Student: Which surface does the nanobody cover on this target, a MerR family transcriptional regulator from Lachnospiraceae?

The target: MNRKNYLYSSGEFAKLTGVNKRTLHYYNEIGLFRPEIIGENGYHYYTCFQFTELELILTLRKIGLSIDEIKDYSSRPSDESFTEMMTKNKHPPA

The starting nanobody: QVQLQQSGGGLVQAGGSLRLSCAASGRNFRGRAFGWFRQAPGKEREFVGGITRYYGFTTYADSVRGRFTISRDDAKATVYLQMNSLKPEDTAVYYCATDTNGSLSFDPGYYDIWGQGTQVTVSS

Tutor: Numbering each chain sequentially, CDR3 lies along the target's stretch from Arg34 to Glu40, which includes a short strand, while CDR2 reaches Phe49 on a helix. All structures and binding effects here are computed, and none has been tested experimentally. Mutations are in the nanobody, and the residues they touch are the target's unless I say otherwise.

Student: The starting design is our first reference. In CDR3, Leu104 hydrogen-bonds backbone to backbone with Glu36 and Ile38, and Phe106 touches Gly39 and Glu40. Tighter or looser binding after Leu104 to Met and Phe106 to Leu?

Tutor: Neither, really, in the prediction, so the reference stays. Met104 keeps those bonds and touches Ile37, while Leu106 trades the ring's contacts for a backbone bond to Ile38. Gains and losses may cancel.

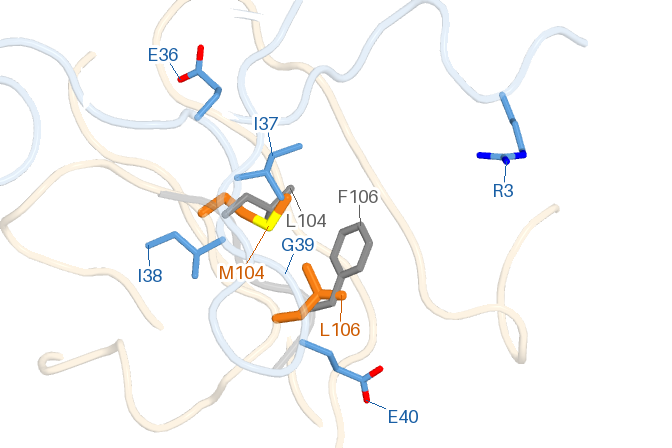
Leu104 to Met and Phe106 to Leu beside Glu36 through Glu40, with old side chains gray, new ones orange and target residues blue. Dashes in these pictures mark polar contacts in a single prediction; some don't hold up in repeat predictions, and the text doesn't count them.

Student: Arg32 in CDR1 has no steady contact, Thr52 in CDR2 touches Glu36, and Asn101 in CDR3 touches Arg34. Does changing Arg32 to Tyr, Thr52 to Ser and Asn101 to Asp enhance binding?

Tutor: No, it reduces predicted binding. This candidate has no reliable placement on the target, so no single mutation can be blamed.

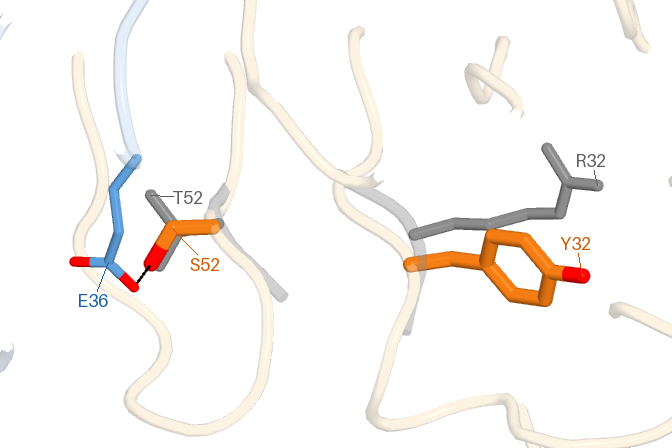
Thr52 to Ser and Arg32 to Tyr, with the target's Glu36.

Student: Ser105 in CDR3 only grazes Ile38. True or false: Ser105 to Ala would outperform the reference.

Tutor: True, it is predicted to, and it becomes the reference. Ala105 rests against Ile38, whose hydrocarbon side chain probably suits a methyl better than a hydroxyl.

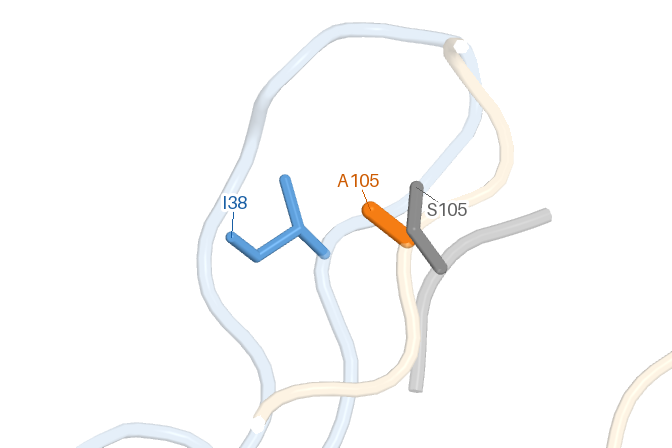
Ser105 to Ala beside the target's Ile38.

Student: Thr52 touches Glu36 and Ile37, Leu104 bonds to the strand, and Ala105 meets Ile38. Tighter or looser with all three mutated to Ser?

Tutor: Far looser, as modeled, with no dependable pose. Serine could still form backbone bonds, so lost nonpolar bulk is a plausible cause.

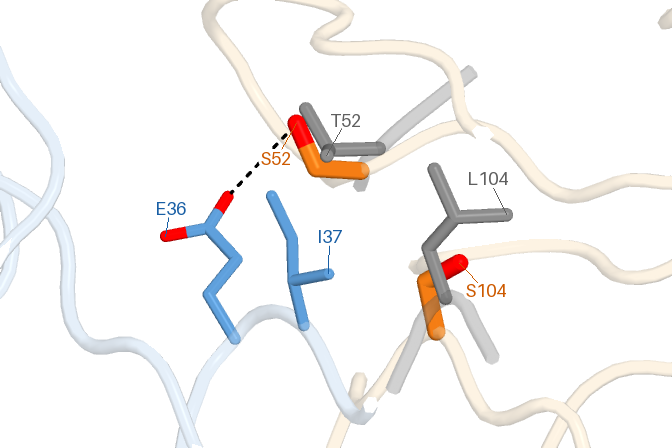
Leu104 to Ser and Thr52 to Ser near Glu36 and Ile37.

Student: Asn101 now hydrogen-bonds with Arg34, and Ala105 meets Ile38. Does Asn101 to Asp with Ala105 to Ser enhance binding?

Tutor: No, predicted binding falls, and the pose is again uncertain. Aspartate might seem a natural partner for arginine, but it does not make up for reversing the alanine gain and could itself be harmful.

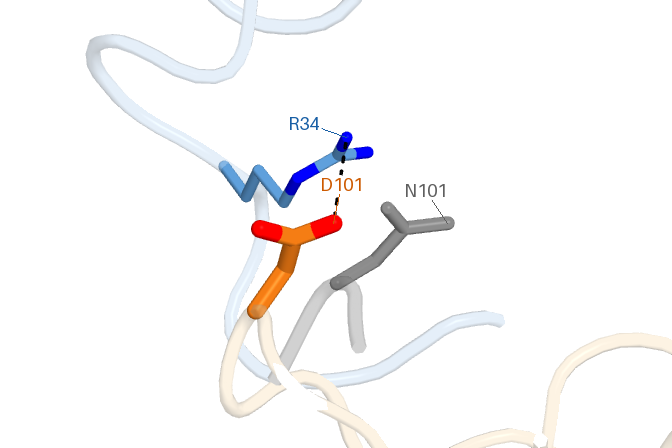
Asn101 to Asp beside the target's Arg34.

Student: In CDR2, Tyr55 touches Phe49, and Phe57 touches Met1 and Tyr6. True or false: Tyr55 to Phe with Phe57 to Met would beat the reference.

Tutor: False, it is expected to underperform. Phe55 keeps Phe49, and Met57 moves to Thr47 and Phe49. The nanobody's Arg53 loses a salt bridge with Glu36, which may contribute.

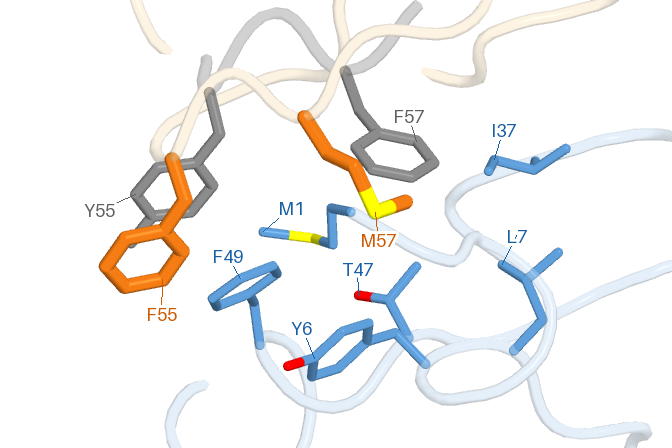
Phe57 to Met and Tyr55 to Phe near Tyr6, Thr47 and Phe49.

Student: Tighter or looser after Asn101 to Thr alone, given asparagine's hydrogen bonds with Arg34?

Tutor: The prediction is about level, so the reference stays. Thr101 still touches Arg34 and keeps the backbone hydrogen bond, suggesting that asparagine's side-chain bond is dispensable.

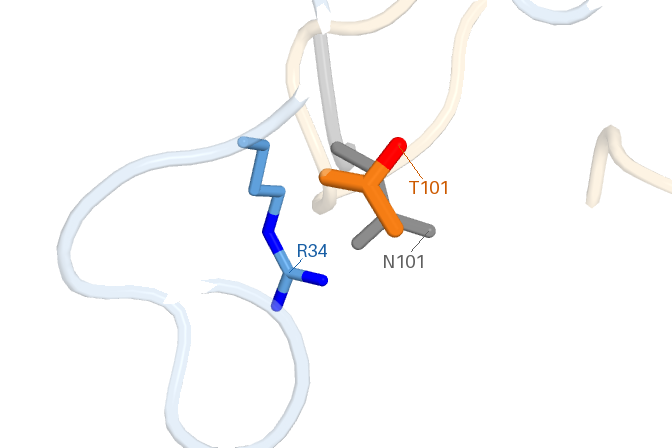
Asn101 to Thr beside the target's Arg34.

Student: Ala33 in CDR1 has no steady contact, while Phe106 bonds to Ile38's backbone and covers Gly39 and Glu40. Does Ala33 to Pro with Phe106 to Tyr enhance binding?

Tutor: Yes, it enhances predicted binding, and both carry forward. Tyr106 keeps those contacts and adds Ile37. Pro33 stays off the target but might stiffen its loop, so either could be responsible.

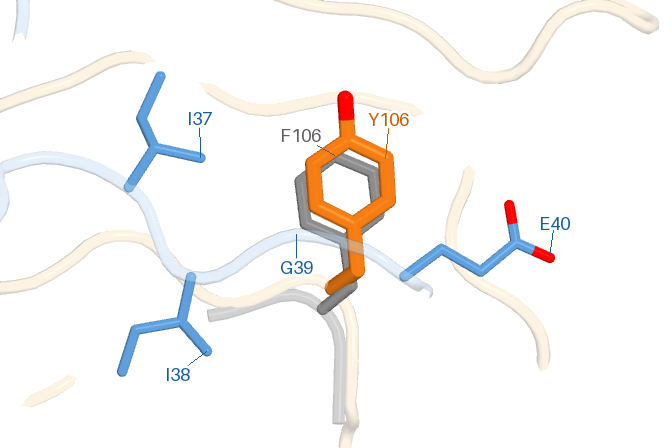
Phe106 to Tyr alongside Ile37, Ile38, Gly39 and Glu40.

Student: Tyr55 touches Phe49, Phe57 now meets Tyr6, Leu7, Ile37 and Thr47, and Tyr106 covers the strand's end. True or false: Tyr55 to Phe, Phe57 to Tyr and Tyr106 to Ser would together outperform the reference.

Tutor: False, the prediction is weaker. Phe55 keeps Phe49, but Tyr57 loses Thr47, and Ser106 only brushes Ile38, Gly39 and Glu40. Losing that ring is a likely cost, though it isn't isolated.

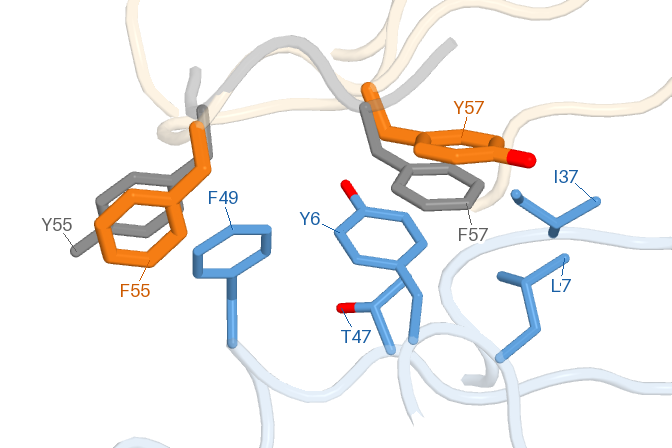
Phe57 to Tyr and Tyr55 to Phe near Tyr6, Leu7, Ile37 and Phe49.

Student: Phe57 still meets Tyr6, Leu7, Ile37 and Thr47. Tighter or looser after Phe57 to Val?

Tutor: Tighter in the model, making this the reference. Val57 sits against Thr47 and Phe49, and the nanobody's Thr59 gains Ile37. A compact, branched side chain may let CDR2 settle closer.

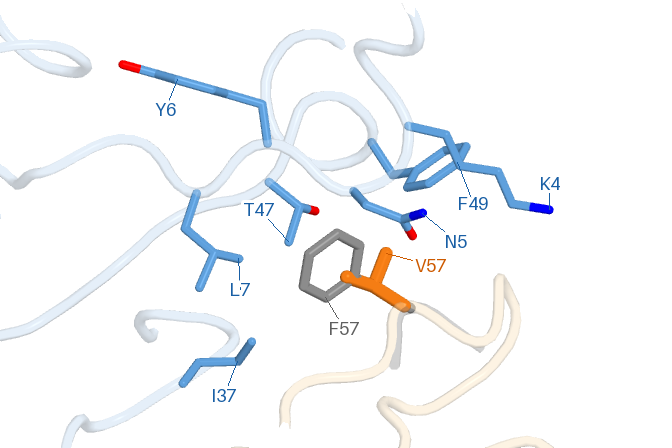
Phe57 to Val among Tyr6, Leu7, Ile37, Thr47 and Phe49.

Student: From that spot against Thr47 and Phe49, does Val57 to Trp enhance binding?

Tutor: No, it is predicted to reduce it. Trp57 touches Tyr6 and Phe49 but gives up Thr47, and the nanobody's Thr59 loses Ile37. The large ring probably holds the loop away.

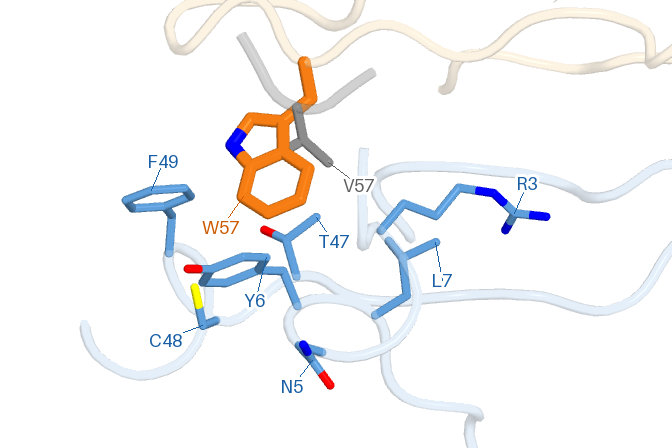
Val57 to Trp near Tyr6, Thr47 and Phe49.

Student: In CDR3, Asp99 and Thr100 have no steady contacts, and Asn101 now only skims Arg34. True or false: Asp99 to Asn, Thr100 to Asn and Asn101 to Met would outperform the reference.

Tutor: True, by prediction, and all three enter the reference. Met101 lies against Arg34 and hydrogen-bonds to it through its own backbone. Methionine may suit arginine's hydrocarbon stem, though the new asparagines, without steady contacts themselves, could help by shaping the loop.

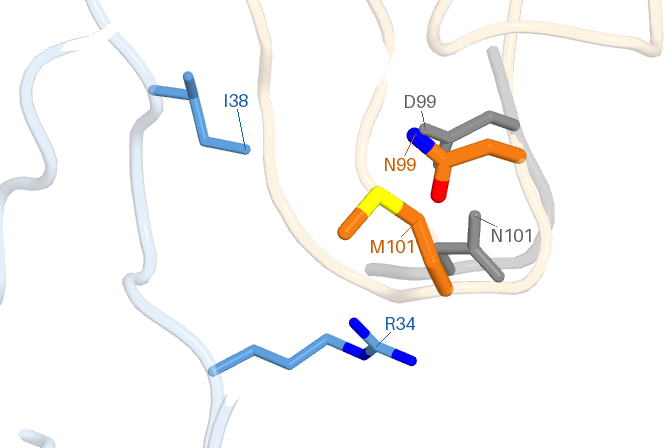
Asn101 to Met and Asp99 to Asn, with Arg34 and Ile38.

Student: Gly102 in CDR3 hardly reaches Glu36. Tighter or looser after Gly102 to Asn?

Tutor: Neither, by the computed comparison, so glycine stays. Asn102 also just brushes Glu36, and apparently adds little, although the nanobody's Arg53 now leans on that glutamate.

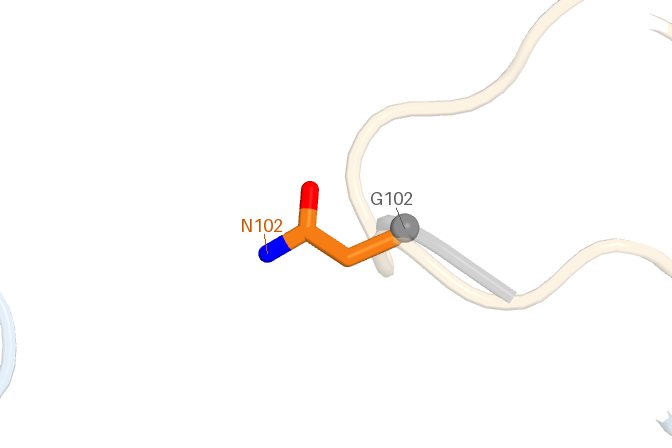
Gly102 to Asn, with no target residue close enough to draw.

Student: Ser103 hydrogen-bonds to Pro35's backbone and touches Ile38. Does Ser103 to Arg enhance binding?

Tutor: No, modeled binding weakens. Arg103 touches Arg34, Glu36 and Ile38, but loses the Pro35 bond and brings positive charge close to Arg34. The pose shifts and the nanobody's Met101 loses its backbone bond, plausibly through repulsion and crowding.

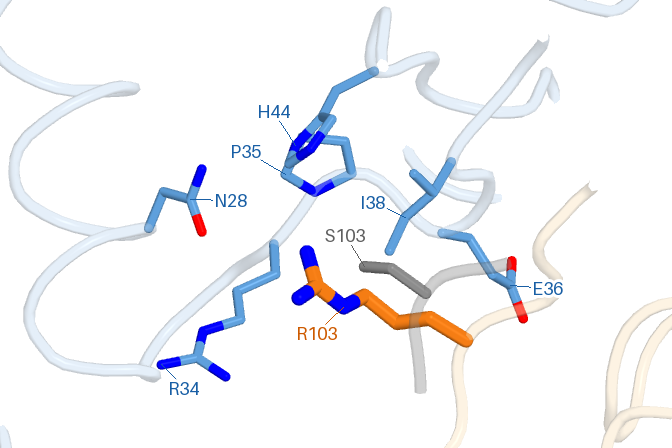
Ser103 to Arg near Arg34, Pro35, Glu36 and Ile38.

Student: Tyr55 touches Phe49, Val57 touches Thr47 and Phe49, and Met101 holds Arg34. True or false: Tyr55 to Phe, Val57 to Asn and Met101 to Trp would outperform the reference.

Tutor: False, they are expected to underperform. Phe55 and Trp101 preserve the old contacts, while Asn57 trades Thr47 for a hydrogen bond to Lys4's backbone. Polarity may fit poorly beside Phe49, but any of the three could be at fault.

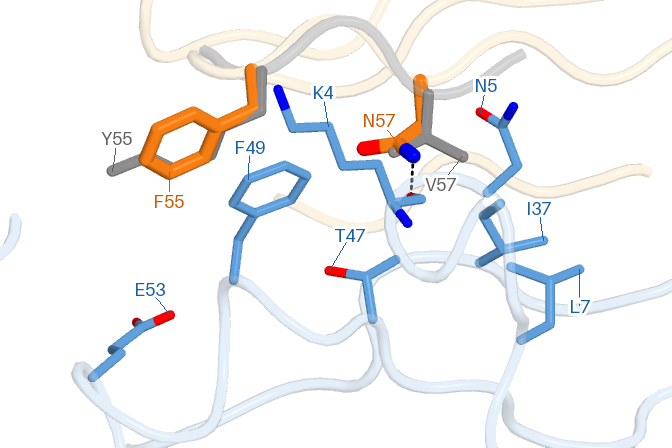
Val57 to Asn and Tyr55 to Phe near Lys4, Thr47 and Phe49.

Student: Ala105 now touches Ile38 only lightly. Tighter or looser after Ala105 to Lys?

Tutor: Much looser, the prediction says. Lys105 does reach Ile38, but the nanobody's Tyr110 loses that residue and its Met101 loses the bond to Arg34. A long, charged side chain probably disturbs how CDR3 sits.

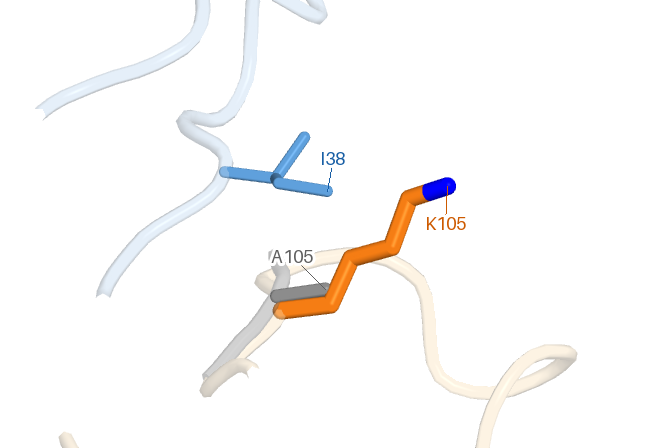
Ala105 to Lys beside the target's Ile38.

Student: Gly102 still just skims Glu36. Does Gly102 to Leu enhance binding?

Tutor: No, predicted binding drops. Leu102 hardly meets Glu36 either, and the nanobody's Met101 gains Ile38 but loses its bond to Arg34. Since asparagine is tolerated, leucine may distort the loop in a way asparagine doesn't.

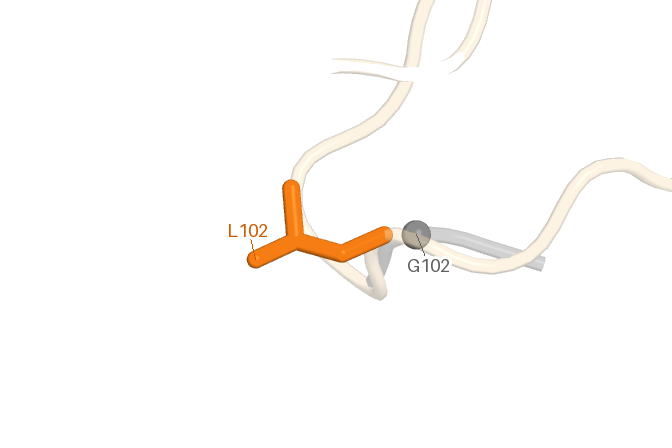
Gly102 to Leu, with no target residue near enough to show.

Student: Which design comes out best overall?

Tutor: The one carrying Ala33 to Pro, Phe57 to Val, Asp99 to Asn, Thr100 to Asn, Asn101 to Met, Ser105 to Ala and Phe106 to Tyr. It is predicted to bind far better than the start, with a confidently modeled interface.

Its sequence: QVQLQQSGGGLVQAGGSLRLSCAASGRNFRGRPFGWFRQAPGKEREFVGGITRYYGVTTYADSVRGRFTISRDDAKATVYLQMNSLKPEDTAVYYCATNNMGSLAYDPGYYDIWGQGTQVTVSS

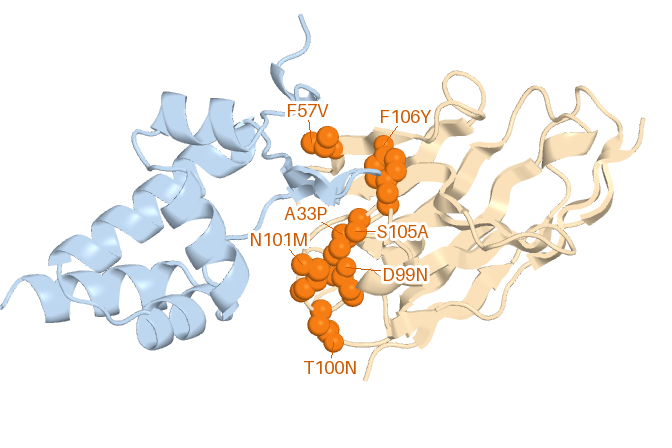
The whole final complex, with the target pale blue, the nanobody pale orange and side chains that differ from the start as orange spheres.

Student: So what does this target want from a binder?

Tutor: The predictions favor a CDR3 that pairs with the target's strand, bonding through the backbone of Leu104 to Glu36 and Ile38, and of Tyr106 to Ile38. Around that, they favor small, polar Ser103 toward Pro35, small, nonpolar Ala105 and aromatic Tyr110 by Ile38, and a ring at 106 over Gly39 and Glu40. Position 101 does well uncharged, with its backbone bonded to Arg34.

In CDR2, they favor compact, nonpolar Val57 against Thr47 and Phe49. The best design also keeps Tyr55 on Phe49, Thr52 and Thr59 on Ile37, and Arg53 paired with Glu36.

They argue against large rings at nanobody position 57, leucine at 102, arginine at 103 and lysine at 105. Phe55, Asp101 and serine at 52, 104 or 106 appear only in weaker combinations, so their individual costs remain uncertain.